Q: The target is an amidohydrolase from Pseudomonadota: MIGAHLYPHWFDLPPDHAKYYPFYAKCCELGVPIQMQVGQSMVYAKEQPMRSVGRPILLDGIACDFPELKLIGIHVGIPWTDEMIAMAWKHENVFIGSDAHSPKYWPPAFVNYINSYGQDKVLFGTDFPVLGFKRTMDEVLALGLRADPLRKFLRDNALRVYAIK

The starting minibinder has 84 residues: SQLPLMFFHDKNGRPGILVQPAHPNADKELVRHAQELAEALENGDKSAVEKAEKFIKRAKEMGEPPQMIQMLERFLEEIKAQQQ

Predicted complex (target, then binder):
Amino acid sequence: MIGAHLYPHWFDLPPDHAKYYPFYAKCCELGVPIQMQVGQSMVYAKEQPMRSVGRPILLDGIACDFPELKLIGIHVGIPWTDEMIAMAWKHENVFIGSDAHSPKYWPPAFVNYINSYGQDKVLFGTDFPVLGFKRTMDEVLALGLRADPLRKFLRDNALRVYAIK
Amino acid sequence: SQLPLMFFHDKNGRPGILVQPAHPNADKELVRHAQELAEALENGDKSAVEKAEKFIKRAKEMGEPPQMIQMLERFLEEIKAQQQ
Repeated sequence: MIGAHLYPHWFDLPPDHAKYYPFYAKCCELGVPIQMQVGQSMVYAKEQPMRSVGRPILLDGIACDFPELKLIGIHVGIPWTDEMIAMAWKHENVFIGSDAHSPKYWPPAFVNYINSYGQDKVLFGTDFPVLGFKRTMDEVLALGLRADPLRKFLRDNALRVYAIK
Repeated sequence: SQLPLMFFHDKNGRPGILVQPAHPNADKELVRHAQELAEALENGDKSAVEKAEKFIKRAKEMGEPPQMIQMLERFLEEIKAQQQ
């Protein structure tokens, strides 16, 4: 597994907090993409509920400040999928990871994005290649994506973003 | 938690973590174990397994999120596999 992972919800600090900037600089030094926990936290601990601090719009400043850094917003950014798509469209260095949620629950706008002008921007599974990948693959194939966007989504985008030959 | 950290693998697949200076109220033992693990991984030190186990134990005692603990335990297994 190549790349970095940051989970802002765990630390109750939004992704653009200054304390994370050395992490982004390290990723640039290493030349690796970073997977960013964005969207709502589905984790609930009765004693200490976890705040959802990762709205995808907060990636905007990071992408501006680190144009060489490949930022992957995971979990489709749900429930702020429109923000996630906007960030991926605006920034050459912002991408979307589709793990954590069954494809049948993805917003129709997201499926359309994969199948159209976002076909170079969305990666299947951020733990690629992992066993969970195989099960989710069957669900993706049922979506009826066009052949080229599907191939890009399942393979080509990740190979390019992670610089895998 | 009050100890921001990032998990990473470099282009050779070597595991690492990076920690930031903790909030002043963060547990000092947790911070120390995290820093020692980060250093051991950076240096390729065989003590990384022991340091990861200590960090995980303290994180559990401090009530860190279950998902974080699970991720740390997966990370430990990767460290073990690379030392074989």

Where do they meet?

A: The binder's first strand pairs with the target backbone at Gly3 and His5. Its side chains cover a largely hydrophobic surface that includes target Ala4, Trp10, Phe11, Phe23 and Leu30. The second strand adds contacts around target Phe23, and the third helix around target Trp10. All structures and binding outcomes here are computed, not measured in a laboratory.

Q: Call the best design so far the template. What does swapping binder Met68 to Asp, in the third helix, do?

A: Computed binding goes down sharply. Met68 lies against target Trp10 and Phe11, and the mutant has no reliable placement. A short, charged side chain probably suits that aromatic patch poorly.

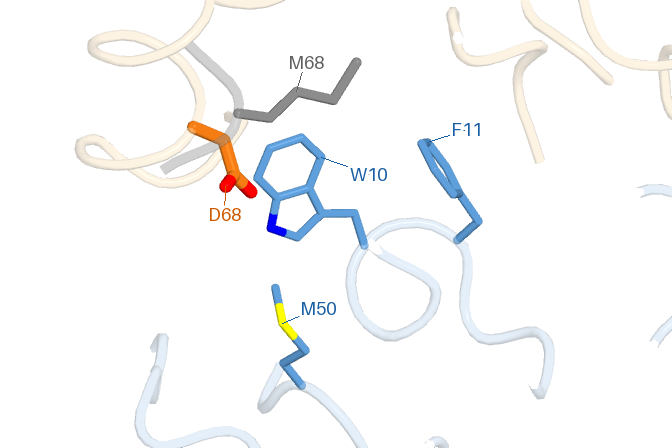
Met68 to Asp, overlaid on the template's pose, with the old side chain gray, the new one orange, and target Trp10, Phe11 and Met50 blue. Throughout, dashed lines are the polar contacts of just the one model drawn; a bond that most other predictions lack is treated as absent in the text.

Q: What about Leu5 to Ala with Phe7 to Met, in the binder's first strand?

A: This mutant is a far poorer predicted binder. In the template, Leu5 touches target Phe11, while Phe7 meets target Trp10 and pairs with the His5 backbone. No dependable complex emerges, and neither swap can be blamed alone.

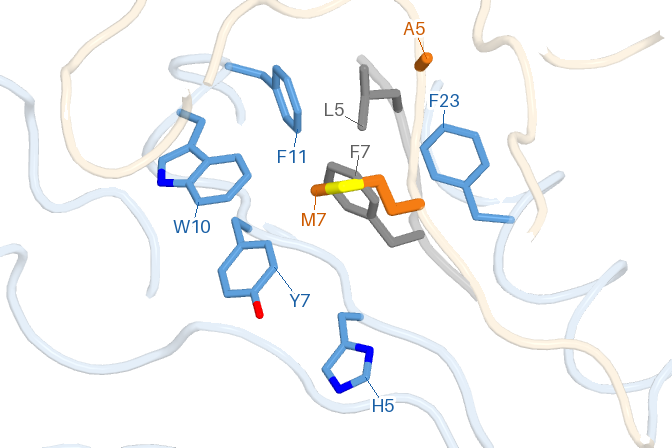
Leu5 to Ala and Phe7 to Met, overlaid near target His5, Trp10 and Phe11.

Q: And binder Phe7 to Leu by itself?

A: Predicted binding is greatly reduced, and the binder's position becomes uncertain. Leucine could in principle keep the backbone bond to target His5, but being hydrophobic is apparently not enough to replace the ring beside target Trp10.

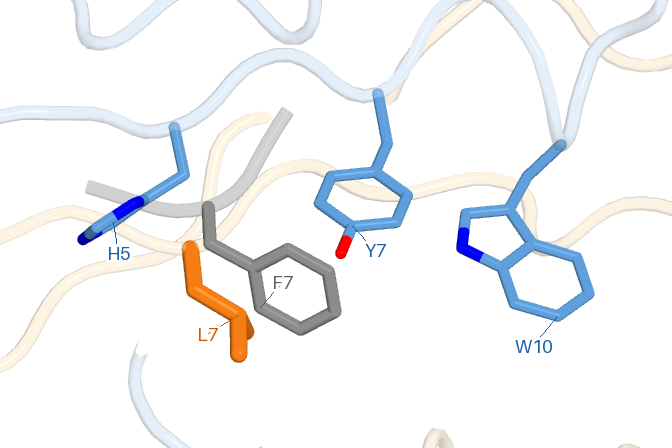
Phe7 to Leu beside target His5, Tyr7 and Trp10.

Q: How does Gln67 to Pro fare, early in the binder's third helix?

A: Computed binding goes up, and this mutant becomes the template. Glutamine touches target Trp10 and Val43; proline meets Trp10, Tyr44 and Met50. Its nonpolar ring plausibly suits those neighbours, and a helix's first turn often accommodates proline.

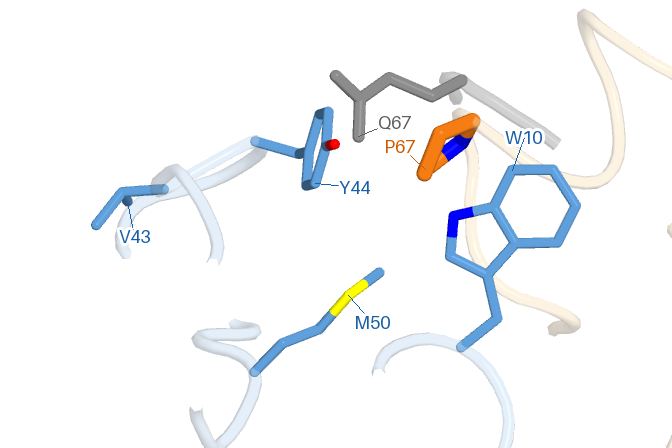
Gln67 to Pro among target Trp10, Val43, Tyr44 and Met50.

Q: What happens with Lys11 to Ile, in a binder loop?

A: Predicted binding falls steeply. Lysine rests against target Gly31, while the mutant cannot be placed with confidence. A branched side chain may fit this loop badly, though that contact alone does not explain the loss.

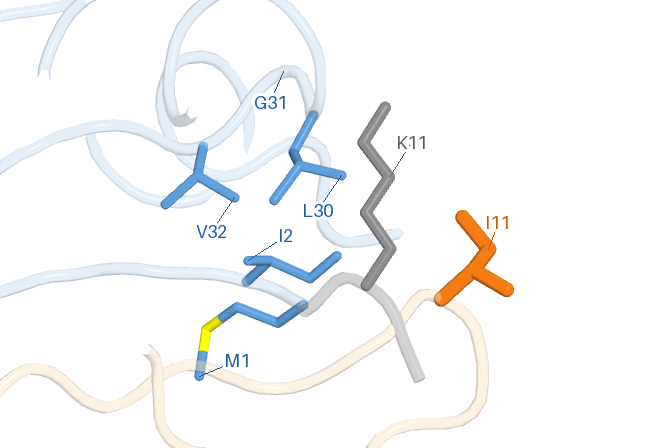
Lys11 to Ile near target Leu30, Gly31 and Val32.

Q: Suppose binder Leu5 to Ala is paired with Met6 to Asp?

A: The result is a much poorer predicted binder, with no trustworthy pose. Leu5 covers target Phe11, and Met6 nestles among target Ala4, Phe23, Lys26 and Cys27. Burying a carboxylate there is probably costly, but the alanine may contribute too.

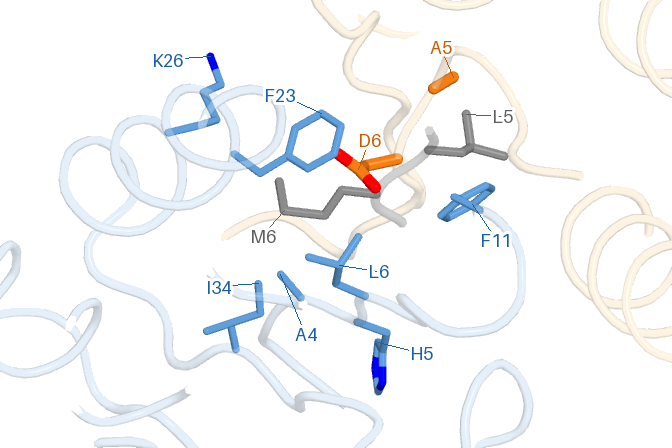
Leu5 to Ala and Met6 to Asp, overlaid near target Ala4, Phe11, Phe23 and Lys26.

Q: What of Leu18 to Ala in the binder's second strand, with Glu78 to Gln in its third helix?

A: Computed binding drops a long way, leaving the pose unresolved. Leu18 leans on target Phe23 and Lys26, whereas Glu78 has no consistent target contact. Lost leucine packing seems the likelier cause, although the swaps are not separated.

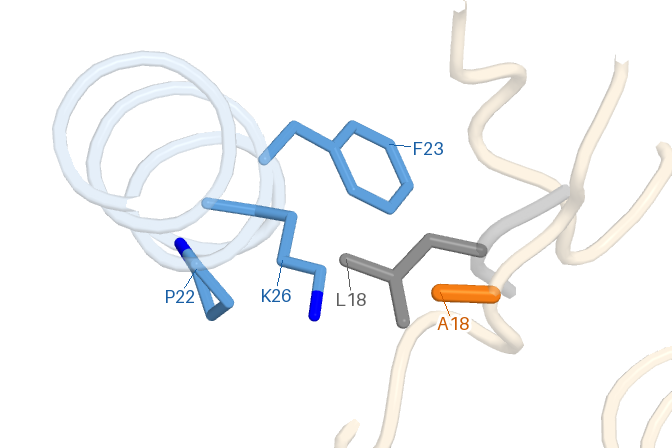
Leu18 to Ala, overlaid beside target Pro22, Phe23 and Lys26.

Q: And Asp10 to Glu with Val19 to Ile, in the binder's strands?

A: Predicted binding is strongly reduced. Asp10 grazes target Ile2 and Leu30; glutamate meets target Met1 and pairs with the Gly3 backbone. Isoleucine loses valine's faint contact with target Phe23. The binder also shifts: its Leu5 gains contacts, but its Pro4 leaves target Phe11 and Phe23, and its Ser1 loses a backbone bond to target Trp10. That rearrangement may outweigh the gains.

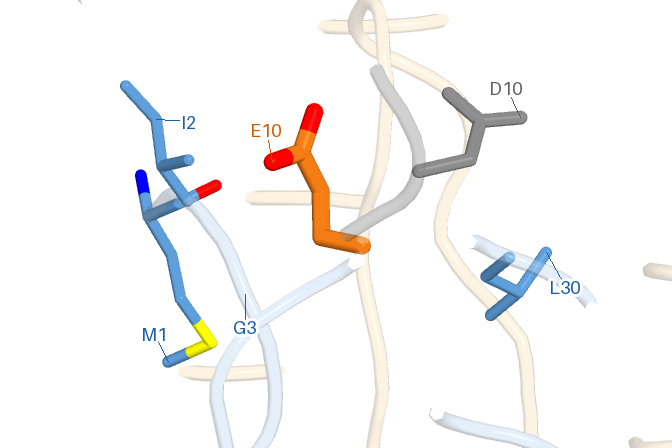
Asp10 to Glu with target Met1, Ile2, Gly3 and Leu30.

Q: What does Phe8 to Leu do in the binder's first strand?

A: It makes a far poorer predicted binder. Phenylalanine spans target Ala4 and Leu30, while leucine touches Met1 and Ala4. Binder Met6 and Lys11 also lose target Lys26 and Gly31, respectively, though binder Phe7 gains target Tyr7. The ring's reach may keep this edge seated.

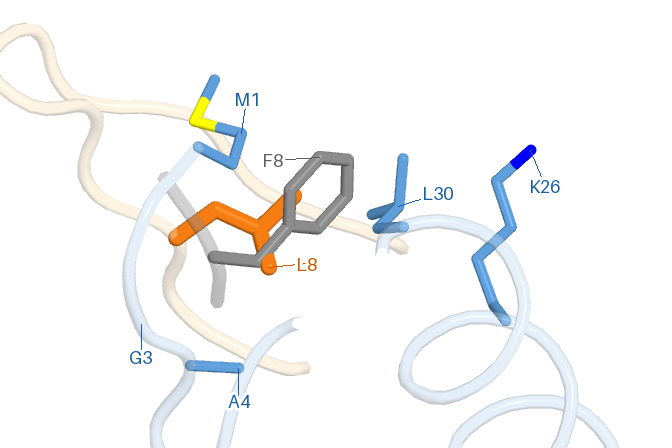
Phe8 to Leu near target Met1, Ala4 and Leu30.

Q: How about binder Leu5 to Glu?

A: Computed binding goes down heavily, and no convincing pose remains. Leucine offers target Phe11 a nonpolar surface, which a charged glutamate presumably cannot replace. Both mutants carrying alanine here fit that reading.

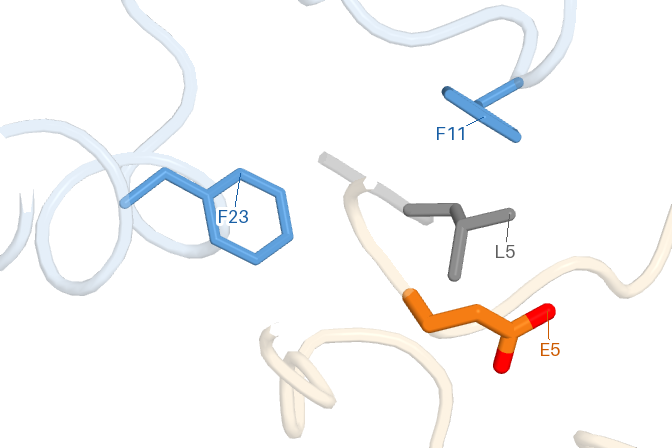
Leu5 to Glu, overlaid beside target Phe11 and Phe23.

Q: What comes of Ile17 to Leu in the binder's second strand, plus Pro66 to Lys in its third helix?

A: Predicted binding is improved, so both swaps join the template. Neither residue at position 17 holds a target contact. Pro66 only brushes target Gln48, while Lys66 makes a backbone hydrogen bond to it; binder Pro67 meanwhile loses target Tyr44. Replacing proline frees a backbone NH, which may help, but the credit cannot be divided.

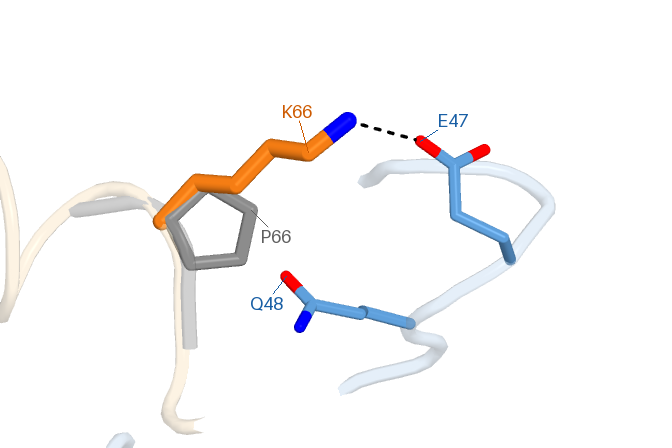
Pro66 to Lys beside target Glu47 and Gln48.

Q: And binder Met68 to Pro?

A: Predicted binding is much reduced. Proline keeps target Trp10 but loses Phe11. Binder Phe7, Pro65 and Pro67 all come away from Trp10, despite new contacts with target Tyr7 and Ala45. Together with the aspartate mutant, this suggests position 68 needs a long, nonpolar side chain.

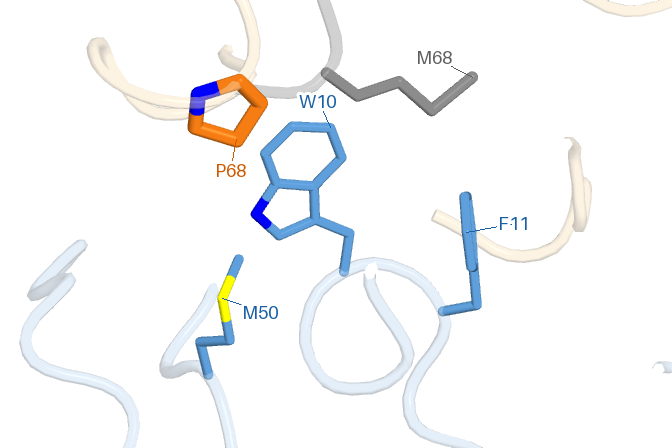
Met68 to Pro with target Trp10, Phe11 and Met50.

Q: What follows from Pro4 to Ile, in the binder's first strand?

A: This is a better predicted binder and becomes the template. Isoleucine keeps proline's contacts with target Phe11, Tyr20 and Phe23 and adds Lys19. Binder Ala22 gains a backbone hydrogen bond to that lysine as binder Gln20 leaves it, and binder Pro67 picks up target Met50. Isoleucine probably fills this aromatic patch more completely.

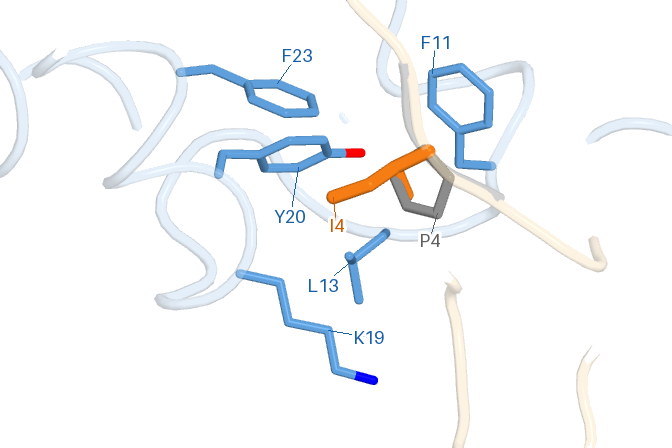
Pro4 to Ile among target Phe11, Lys19, Tyr20 and Phe23.

Q: What about Gln20 to Leu in the binder's second strand, with Arg74 to His in its third helix?

A: Predicted binding is essentially unchanged, so the template stays. Leucine adds target Pro22 to glutamine's contact with Phe23, and histidine skims target Pro129 where arginine has no lasting contact. These additions bring no clear net benefit.

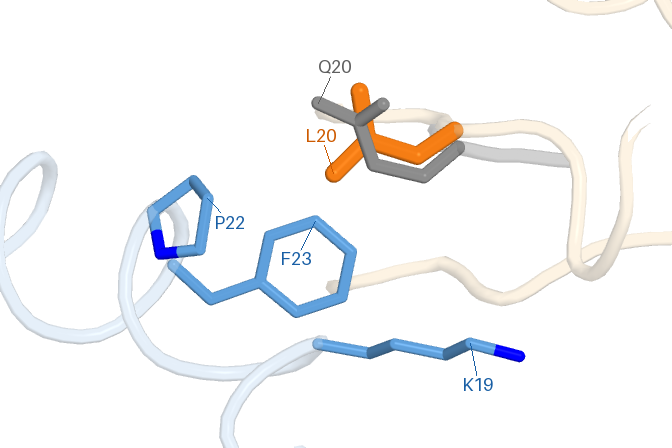
Gln20 to Leu near target Lys19, Pro22 and Phe23.

Q: And binder Phe7 to Asn?

A: Computed binding holds about level, and the swap is not kept. Asparagine retains the backbone bond to target His5 but loses Trp10; binder Met6 and Met71 lose target Lys26 and Tyr7, respectively. The ring thus seems dispensable in this template. The contacts do not explain why leucine fares so much worse in the starting design.

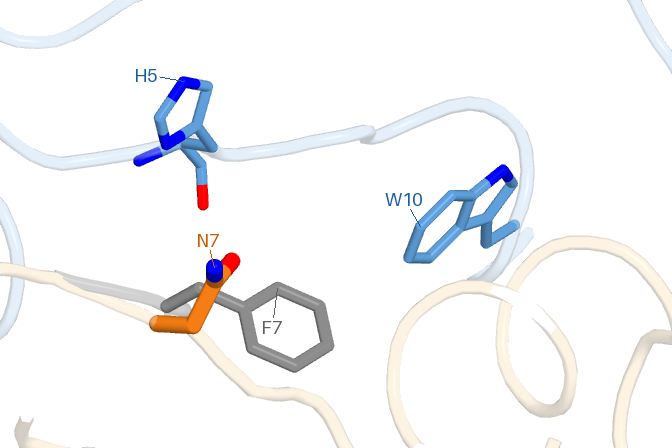
Phe7 to Asn beside target His5 and Trp10.

Q: Which design is best overall?

A: A far better predicted binder than the start, with a confidently modelled interface, it combines Pro4 to Ile, Ile17 to Leu, Pro66 to Lys and Gln67 to Pro: SQLILMFFHDKNGRPGLLVQPAHPNADKELVRHAQELAEALENGDKSAVEKAEKFIKRAKEMGEPKPMIQMLERFLEEIKAQQQ

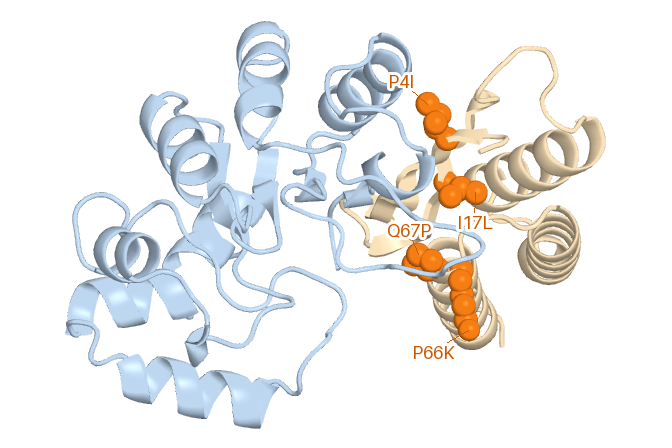
The final complex, with the target pale blue, the binder pale orange and the changed side chains as orange spheres.

Q: What does this target want from a binder?

A: The predictions favor backbone pairing from binder positions 7 and 9 to target His5 and Gly3, flanked by substantial hydrophobic side chains. Binder Ile4, Leu5, Met6 and Leu18 cover the patch around target Phe11 and Phe23, and binder Phe8 reaches target Leu30. Around target Trp10, they favor binder Pro67 and Met68, with a backbone bond from position 66 to target Gln48 nearby.

They disfavor acidic residues at binder positions 5, 68 and probably 6, smaller side chains at 8 and probably 18, proline at 68 and isoleucine at 11. Position 7 accepts phenylalanine or asparagine, while leucine fares badly, so even conservative swaps deserve caution.